# Minibinder variants against a Sphingomonadales DNA-binding protein

The starting design is an 83-residue helical minibinder that sits against a DNA-binding protein from Sphingomonadales, mainly through its third and fourth helices.

Target sequence: MSTQRLTQVEPAVVNKMAAMLKSQKPEVIQNHFGIGLNTWVKLREGKAIRHSVAVRLLQRLQKDELI

Starting design: SNEERNRRIALDMLRELKAQAREAGDKEREEKVDQLIRQLVEEGLDPDEVADTALNFTTDPATRRRFEAFIRAIDEELEAEQQ

Modelled complex:
Amino acid sequence: MSTQRLTQVEPAVVNKMAAMLKSQKPEVIQNHFGIGLNTWVKLREGKAIRHSVAVRLLQRLQKDELI
Amino acid sequence: SNEERNRRIALDMLRELKAQAREAGDKEREEKVDQLIRQLVEEGLDPDEVADTALNFTTDPATRRRFEAFIRAIDEELEAEQQ
Repeated sequence: MSTQRLTQVEPAVVNKMAAMLKSQKPEVIQNHFGIGLNTWVKLREGKAIRHSVAVRLLQRLQKDELI
Repeated sequence: SNEERNRRIALDMLRELKAQAREAGDKEREEKVDQLIRQLVEEGLDPDEVADTALNFTTDPATRRRFEAFIRAIDEELEAEQQ
């Protein structure tokens, strides 16, 4: 049975992600962060996203030395 | 369970998307869909995450609406569980 579901990514991190994008087209977002557009919209709105997605995103950002 | 149902729905939608790519002769998109099917079936990624990724390369409006409705339904389930 699934238990942990949603996690908010810190606004400071989201702001850095937004600053890195030359456009918010789905292809650009996928290439930079490996996430879908709906996930990106949730991040921009300050909404929590699925925990597994947040973990992979933060790991990618840290690996790429962006956070 | 909701998880089994949602996984089955996502797989059906991805198989339809693959058929559409094949009919269009879009081998790159077909391969991307195959990767998503493997992620769903073999790696156990969540169905809404896979659907969200599929939207990045889905252009057909009806198909997009189906994927978006599916993602919204799952989001609502998760938010209800979080309470």

On binder helix 3, D52 and N56 hydrogen-bond to the target stretch from I35 to T39, where a loop runs into a helix. The binder's acidic D46, D48 and E49 face target R50 and R56. Helix 4 meets target K42, R5 and L6, and E3 on helix 1 also reaches target R5.

All structures and binding effects here are computed predictions that experiments would have to confirm. Each candidate is made from, and compared with, the best design so far, called the working design. Residues belong to the binder unless marked as the target's.

1. D75L puts leucine in place of a helix 4 aspartate that forms a salt bridge with target K42. Predicted binding is weaker, and the swap is dropped. The candidate has no reliable placement on the target, so its contacts are unknown. A likely cost is the loss of a negative partner for the lysine.

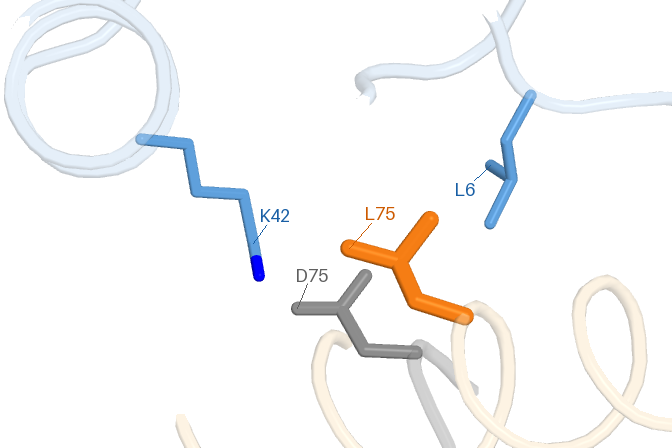
D75L beside target L6 and K42, with the old side chain in gray, the new one in orange and target residues in blue. Only one of the repeated predictions is pictured each time, with dashes for its possible hydrogen bonds; the text goes by what most predictions agree on, which may be fewer bonds.

2. E3Y exchanges the helix 1 glutamate paired with target R5 for tyrosine. The swap is predicted to impair binding, so E3 stays. The modelled complex is too uncertain to show whether the missing charge or the bulky ring is responsible.

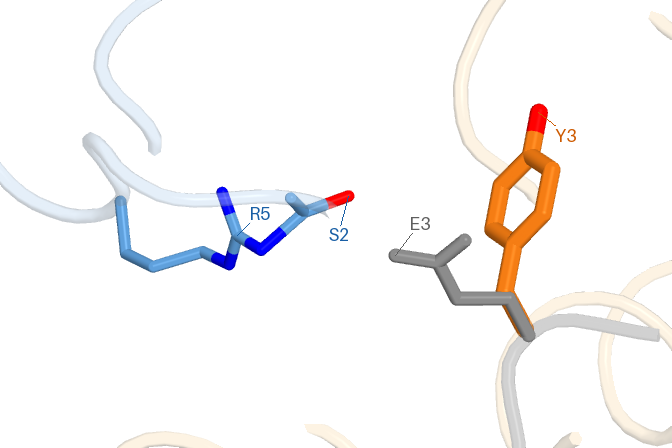
E3Y laid onto the earlier design's pose, near target S2 and R5.

3. T53L replaces a helix 3 threonine that only grazes target Q30. The result is a large predicted gain, and this becomes the working design. L53 rests against target Q30 and I35, probably because the longer, nonpolar side chain covers surface that threonine cannot reach. Elsewhere, L78 gains contact with target R50, and E3 loses its salt bridge to target R5.

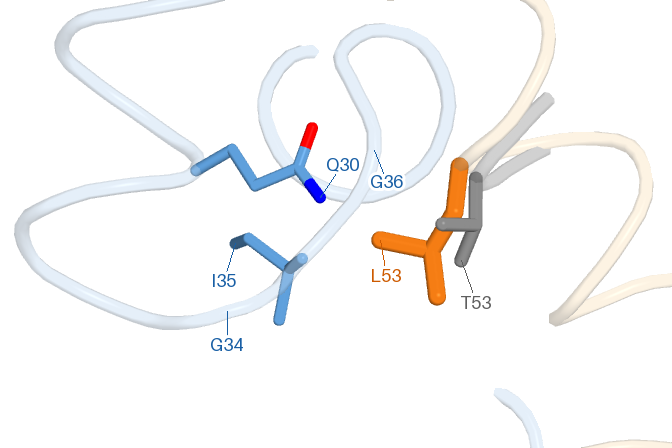
T53L with target Q30, G34, I35 and G36.

4. D46A trims a loop aspartate that lies against target R50, pairs with its charge and hydrogen-bonds to target S52. Predicted binding is stronger, and the swap is carried forward. Alanine keeps the contact with target R50 while giving up both polar bonds. Those bonds may not repay the cost of stripping water from a carboxylate, especially with D48 already pairing with the same arginine.

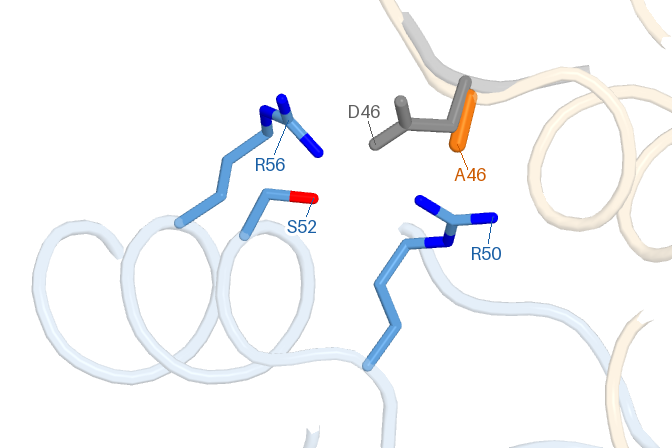
D46A with target R50, S52 and R56.

5. L45W places tryptophan where a loop leucine leans on target R56. Predicted binding is essentially unchanged, and L45 remains. The indole lies against the same arginine, so its extra area seems to offer little. N56 loses its hydrogen bonds to the backbone of target I35 and L37, and Q82 loses its bond to the backbone of target R5.

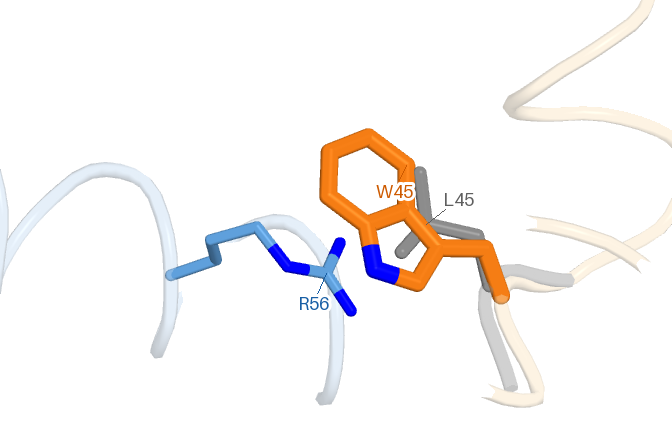
L45W beside target R56.

6. A69E/E79L changes two helix 4 residues: A69 has no consistent target contact, and E79 just brushes target L6. The pair makes no clear difference to predicted binding and is not kept. E69 also finds no lasting partner, while L79 settles against target L6 and Q82 bonds to that residue's backbone. Added contact at this end of the interface appears to be worth little.

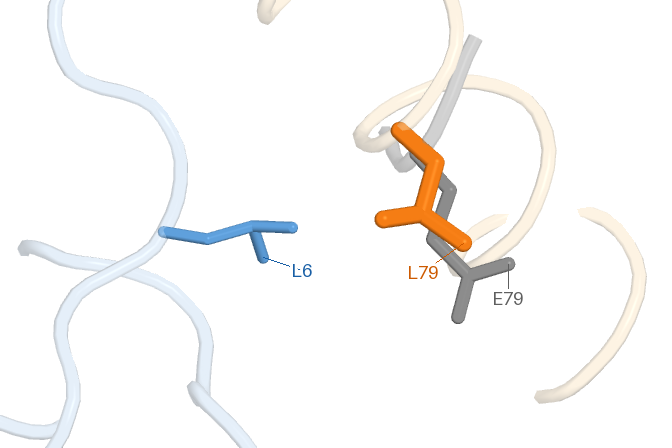
E79L beside target L6.

7. A46E/D48Q alters two neighbours of target R50, the alanine that touches it and the helix 3 aspartate that pairs with its charge. Predicted binding is much weaker, and neither swap is retained. Both new side chains touch target R50, but neither forms a salt bridge with it. E46 bonds to target S52 and pairs with target R56, which E49 releases while gaining a hydrogen bond to target T39. N56 also loses its bonds to the target backbone. Disrupted charge pairing is a plausible cause, though the swaps' effects cannot be separated.

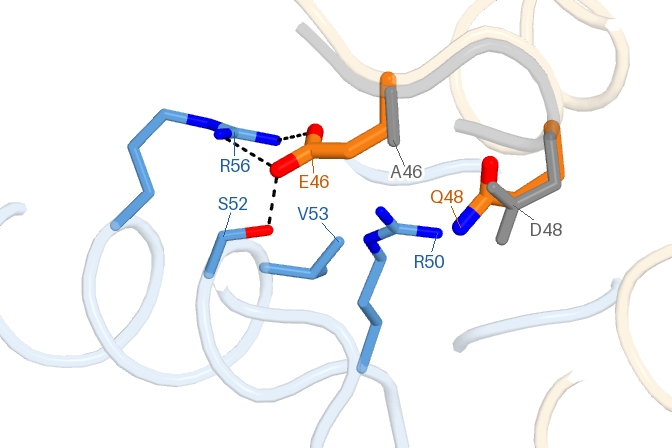
A46E/D48Q with target R50, S52, V53 and R56.

8. D48A/D75R replaces the aspartates that form salt bridges with target R50 and K42, respectively. A large predicted loss follows, leaving the working design as it is. No dependable binding arrangement emerges. Removing two negative charges and setting an arginine near a lysine probably suits this basic surface poorly.

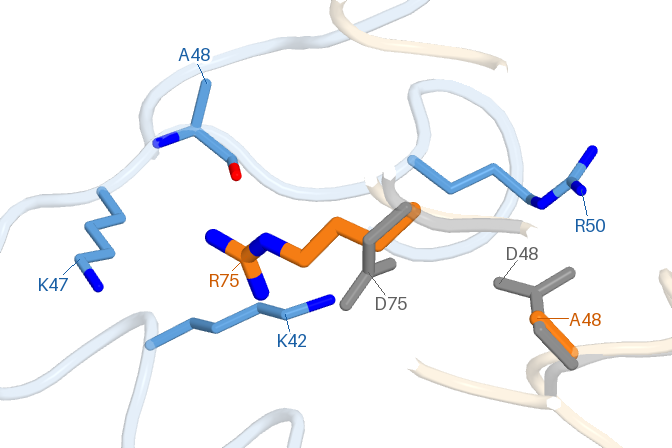
D48A/D75R laid onto the earlier design's pose, with target K42, K47, A48 and R50.

9. D48L/L55N acts on helix 3, where D48 pairs with target R50 and L55 makes glancing contact with target N38. Together the swaps are predicted to impair binding severely, and both are discarded. The binder's position becomes uncertain. This is another large predicted loss in a candidate lacking the D48 charge, but asparagine is also a poorer helix former than leucine, so either swap could contribute.

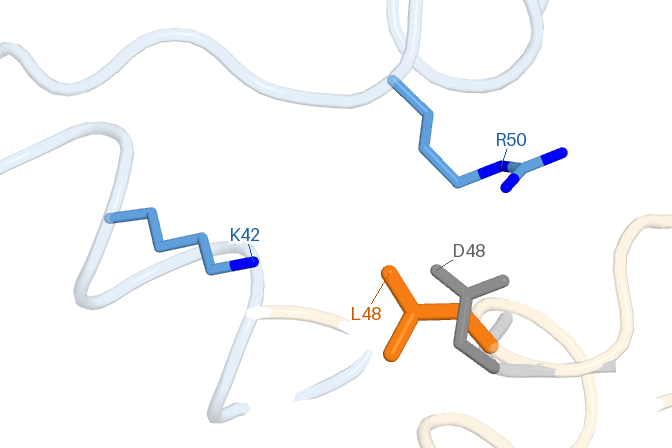
D48L with target K42 and R50.

10. A46V puts a branched side chain in place of the loop alanine resting on target R50. Predicted binding is weaker, so alanine stays. Valine still touches that arginine, but N56 loses its bonds to the backbone of target I35 and L37, and L78 parts from target R5. The added bulk may nudge the binder out of its seat, which would fit alanine also faring better than aspartate here.

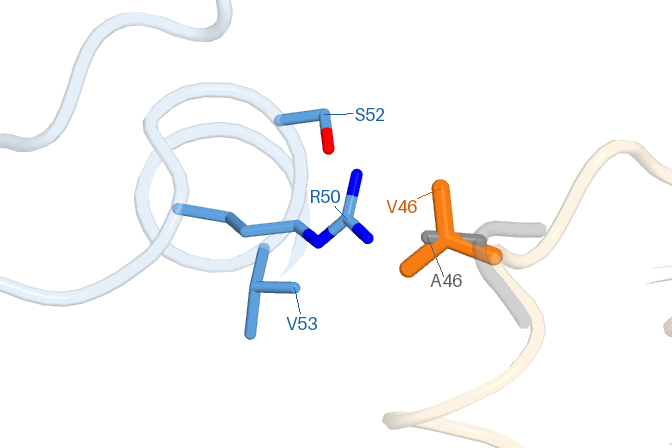
A46V with target R50, S52 and V53.

11. D52L substitutes leucine for the helix 3 aspartate that sits against target G36 and N38 and hydrogen-bonds to the backbone and side chains of target N38 and T39. The predicted loss is large, and D52 is retained. The candidate cannot be placed with confidence. Aspartate is well suited to accepting bonds from exposed backbone NH groups at the start of a helix, and leucine would probably cover those groups without satisfying them.

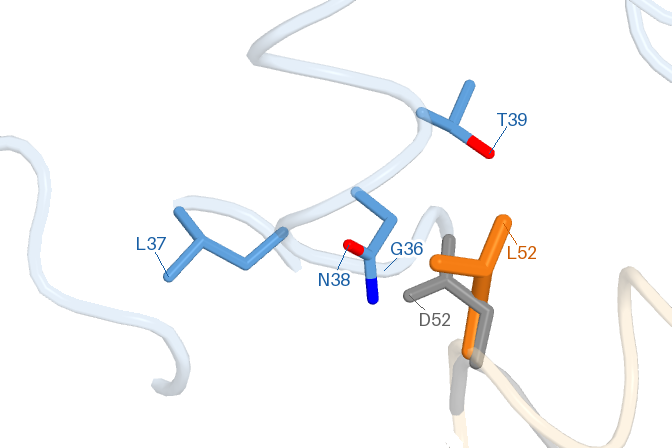
D52L laid onto the earlier design's pose, with target G36, L37, N38 and T39.

12. D52E/N56H lengthens the acid bonded to target N38 and T39, and replaces an asparagine that touches target P26 and bonds to target Q30 and the backbone of target I35 and L37. Predicted binding is far weaker, and the pair is dropped. The binder shifts: E52 pairs with target R50, H56 bonds to target N38, and L78 and E81 lose their hold on the target's R5 and L6 region. Keeping a negative charge at 52 is not enough in this pair, which suggests that side-chain length and shape matter at one or both sites.

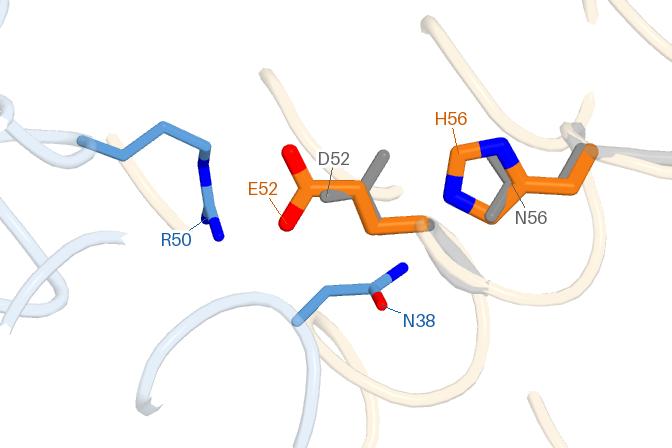
D52E/N56H with target N38 and R50, the old binder laid onto the new pose.

13. L45H/F57Y changes the loop leucine lying against target R56 and a helix 3 phenylalanine with no regular target contact. The pair is predicted to improve binding, and both swaps enter the working design. H45 keeps the contact with target R56 and adds a hydrogen bond, while Y57 bonds to target Q30. L53 now also meets target G36, although N56 loses its bonds to the target backbone. The new polar contacts may explain the gain, but this candidate cannot assign it to either swap.

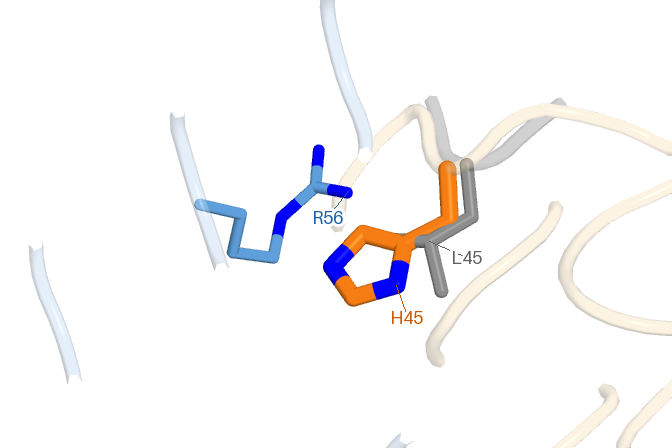
L45H beside target R56.

14. A46V/L53A enlarges the alanine next to target R50 and shortens the leucine covering target Q30, I35 and G36. Predicted binding is much weaker, so the working design stands. There is no trustworthy model of the new contacts. A46V alone gives a smaller predicted loss in an earlier background, so removing the leucine's nonpolar contact probably adds to the damage.

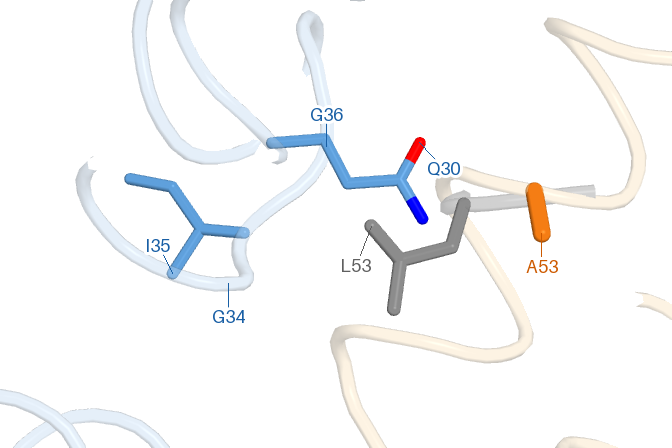
L53A laid onto the earlier design's pose, with target Q30, G34, I35 and G36.

15. E79L, now on its own, replaces the helix 4 glutamate that skims target L6. Predicted binding stays about level, and E79 is kept. Leucine again makes fuller contact with target L6. As in candidate 6, that brings no clear benefit, perhaps because a site near the helix end remains fairly exposed to water.

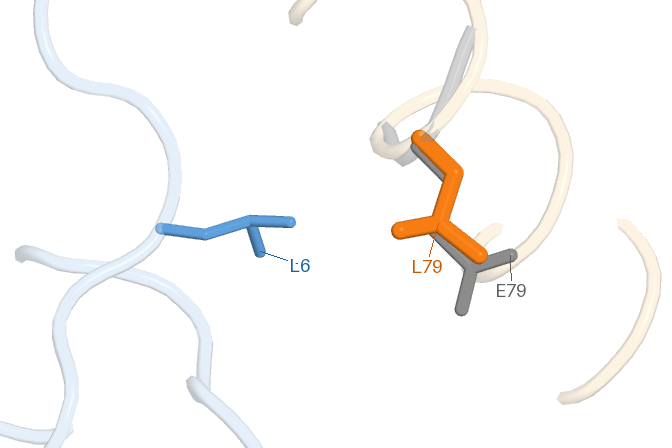
E79L next to target L6.

16. H45Y puts tyrosine in place of the histidine that touches and hydrogen-bonds to target R56. There is no appreciable predicted gain or loss, and H45 remains. Tyrosine lies against the arginine without the hydrogen bond, and L53 loses contact with target G36. The bond from position 45 therefore looks dispensable. This hints that Y57 matters in candidate 13, although F57Y is never tested alone.

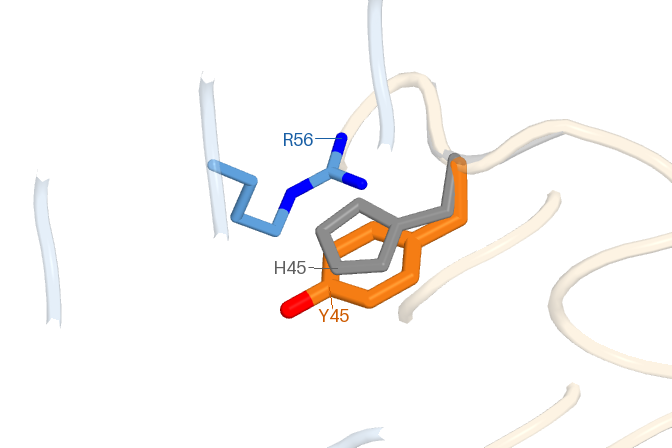
H45Y beside target R56.

17. E3D shortens the helix 1 glutamate, which in the working design now forms a salt bridge with target R50. Predicted binding is much the same, and the swap is not adopted. D3 makes no persistent contact with the target. The lost bridge apparently contributes little, possibly because D48 still supplies that arginine with a partner.

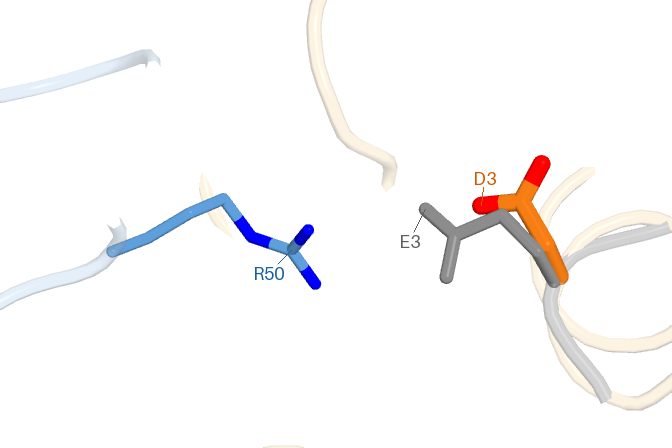
E3D with target R50.

18. I74F introduces an aromatic ring at a helix 4 isoleucine that only just reaches target R50. The swap is predicted to impair binding greatly and is discarded. Phenylalanine's contact with that arginine is just as marginal. E3 loses its bridge to target R50, H45 its hydrogen bond to target R56 and L53 its contact with target G36, while D52 gains a bond to the backbone of target L37. These changes explain little, since the same contacts are lost without clear effect in candidates 16 and 17. The ring may instead disturb how the binder's helices fit together.

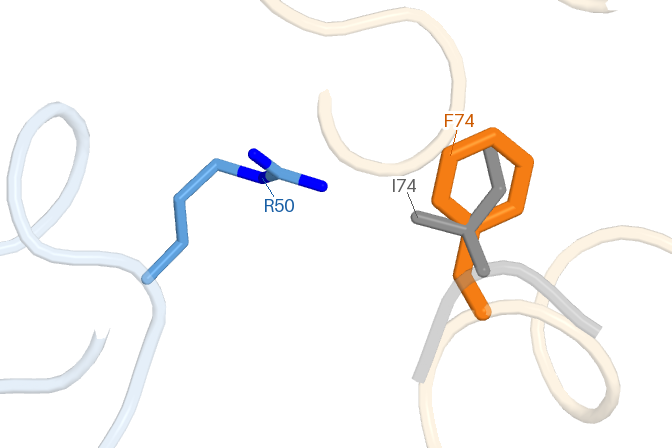
I74F with target R50.

The best design of the series is candidate 13, which carries L45H/D46A/T53L/F57Y. Its predicted binding is far stronger than that of the starting design, and its interface is modelled with confidence.

Final design: SNEERNRRIALDMLRELKAQAREAGDKEREEKVDQLIRQLVEEGHAPDEVADLALNYTTDPATRRRFEAFIRAIDEELEAEQQ

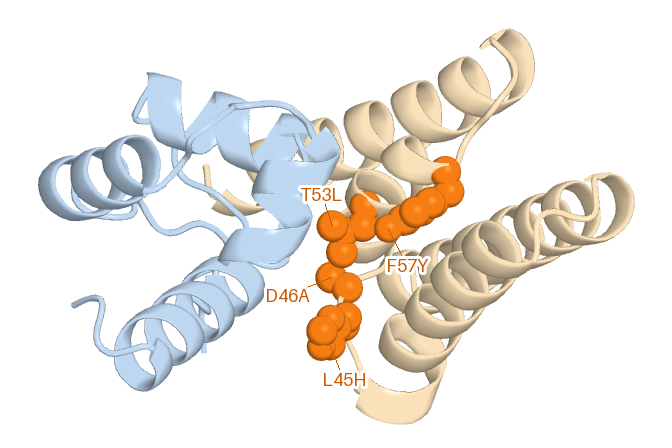
The whole final complex, with the target in pale blue, the binder in pale orange and side chains that differ from the start as orange spheres.

Against this target, the predictions favor an interface centred on binder helix 3. Position 52 calls for aspartate, bonded to target N38 and T39. Position 53 does best with leucine over target Q30, I35 and G36, the source of the largest predicted gain. N56 and Y57 supply hydrogen bonds to target Q30, though their separate contributions are unresolved.

Around that centre, the predictions favor acids facing the target's basic residues: D75 at target K42, probably D48 at target R50, and perhaps E49, which is never varied, at target R56. Position 46 is the exception, preferring a small alanine even at the price of a salt bridge. Position 45 tolerates several side chains that can lie against target R56. L78, E81 and Q82 cover the target's R5 and L6 region, where a further leucine at 79 adds no clear benefit.

The changes to avoid, on these predictions, are replacing D52, shrinking L53, removing the negative charge at 75 or probably 48, enlarging A46, and placing an aromatic ring at 3 or 74.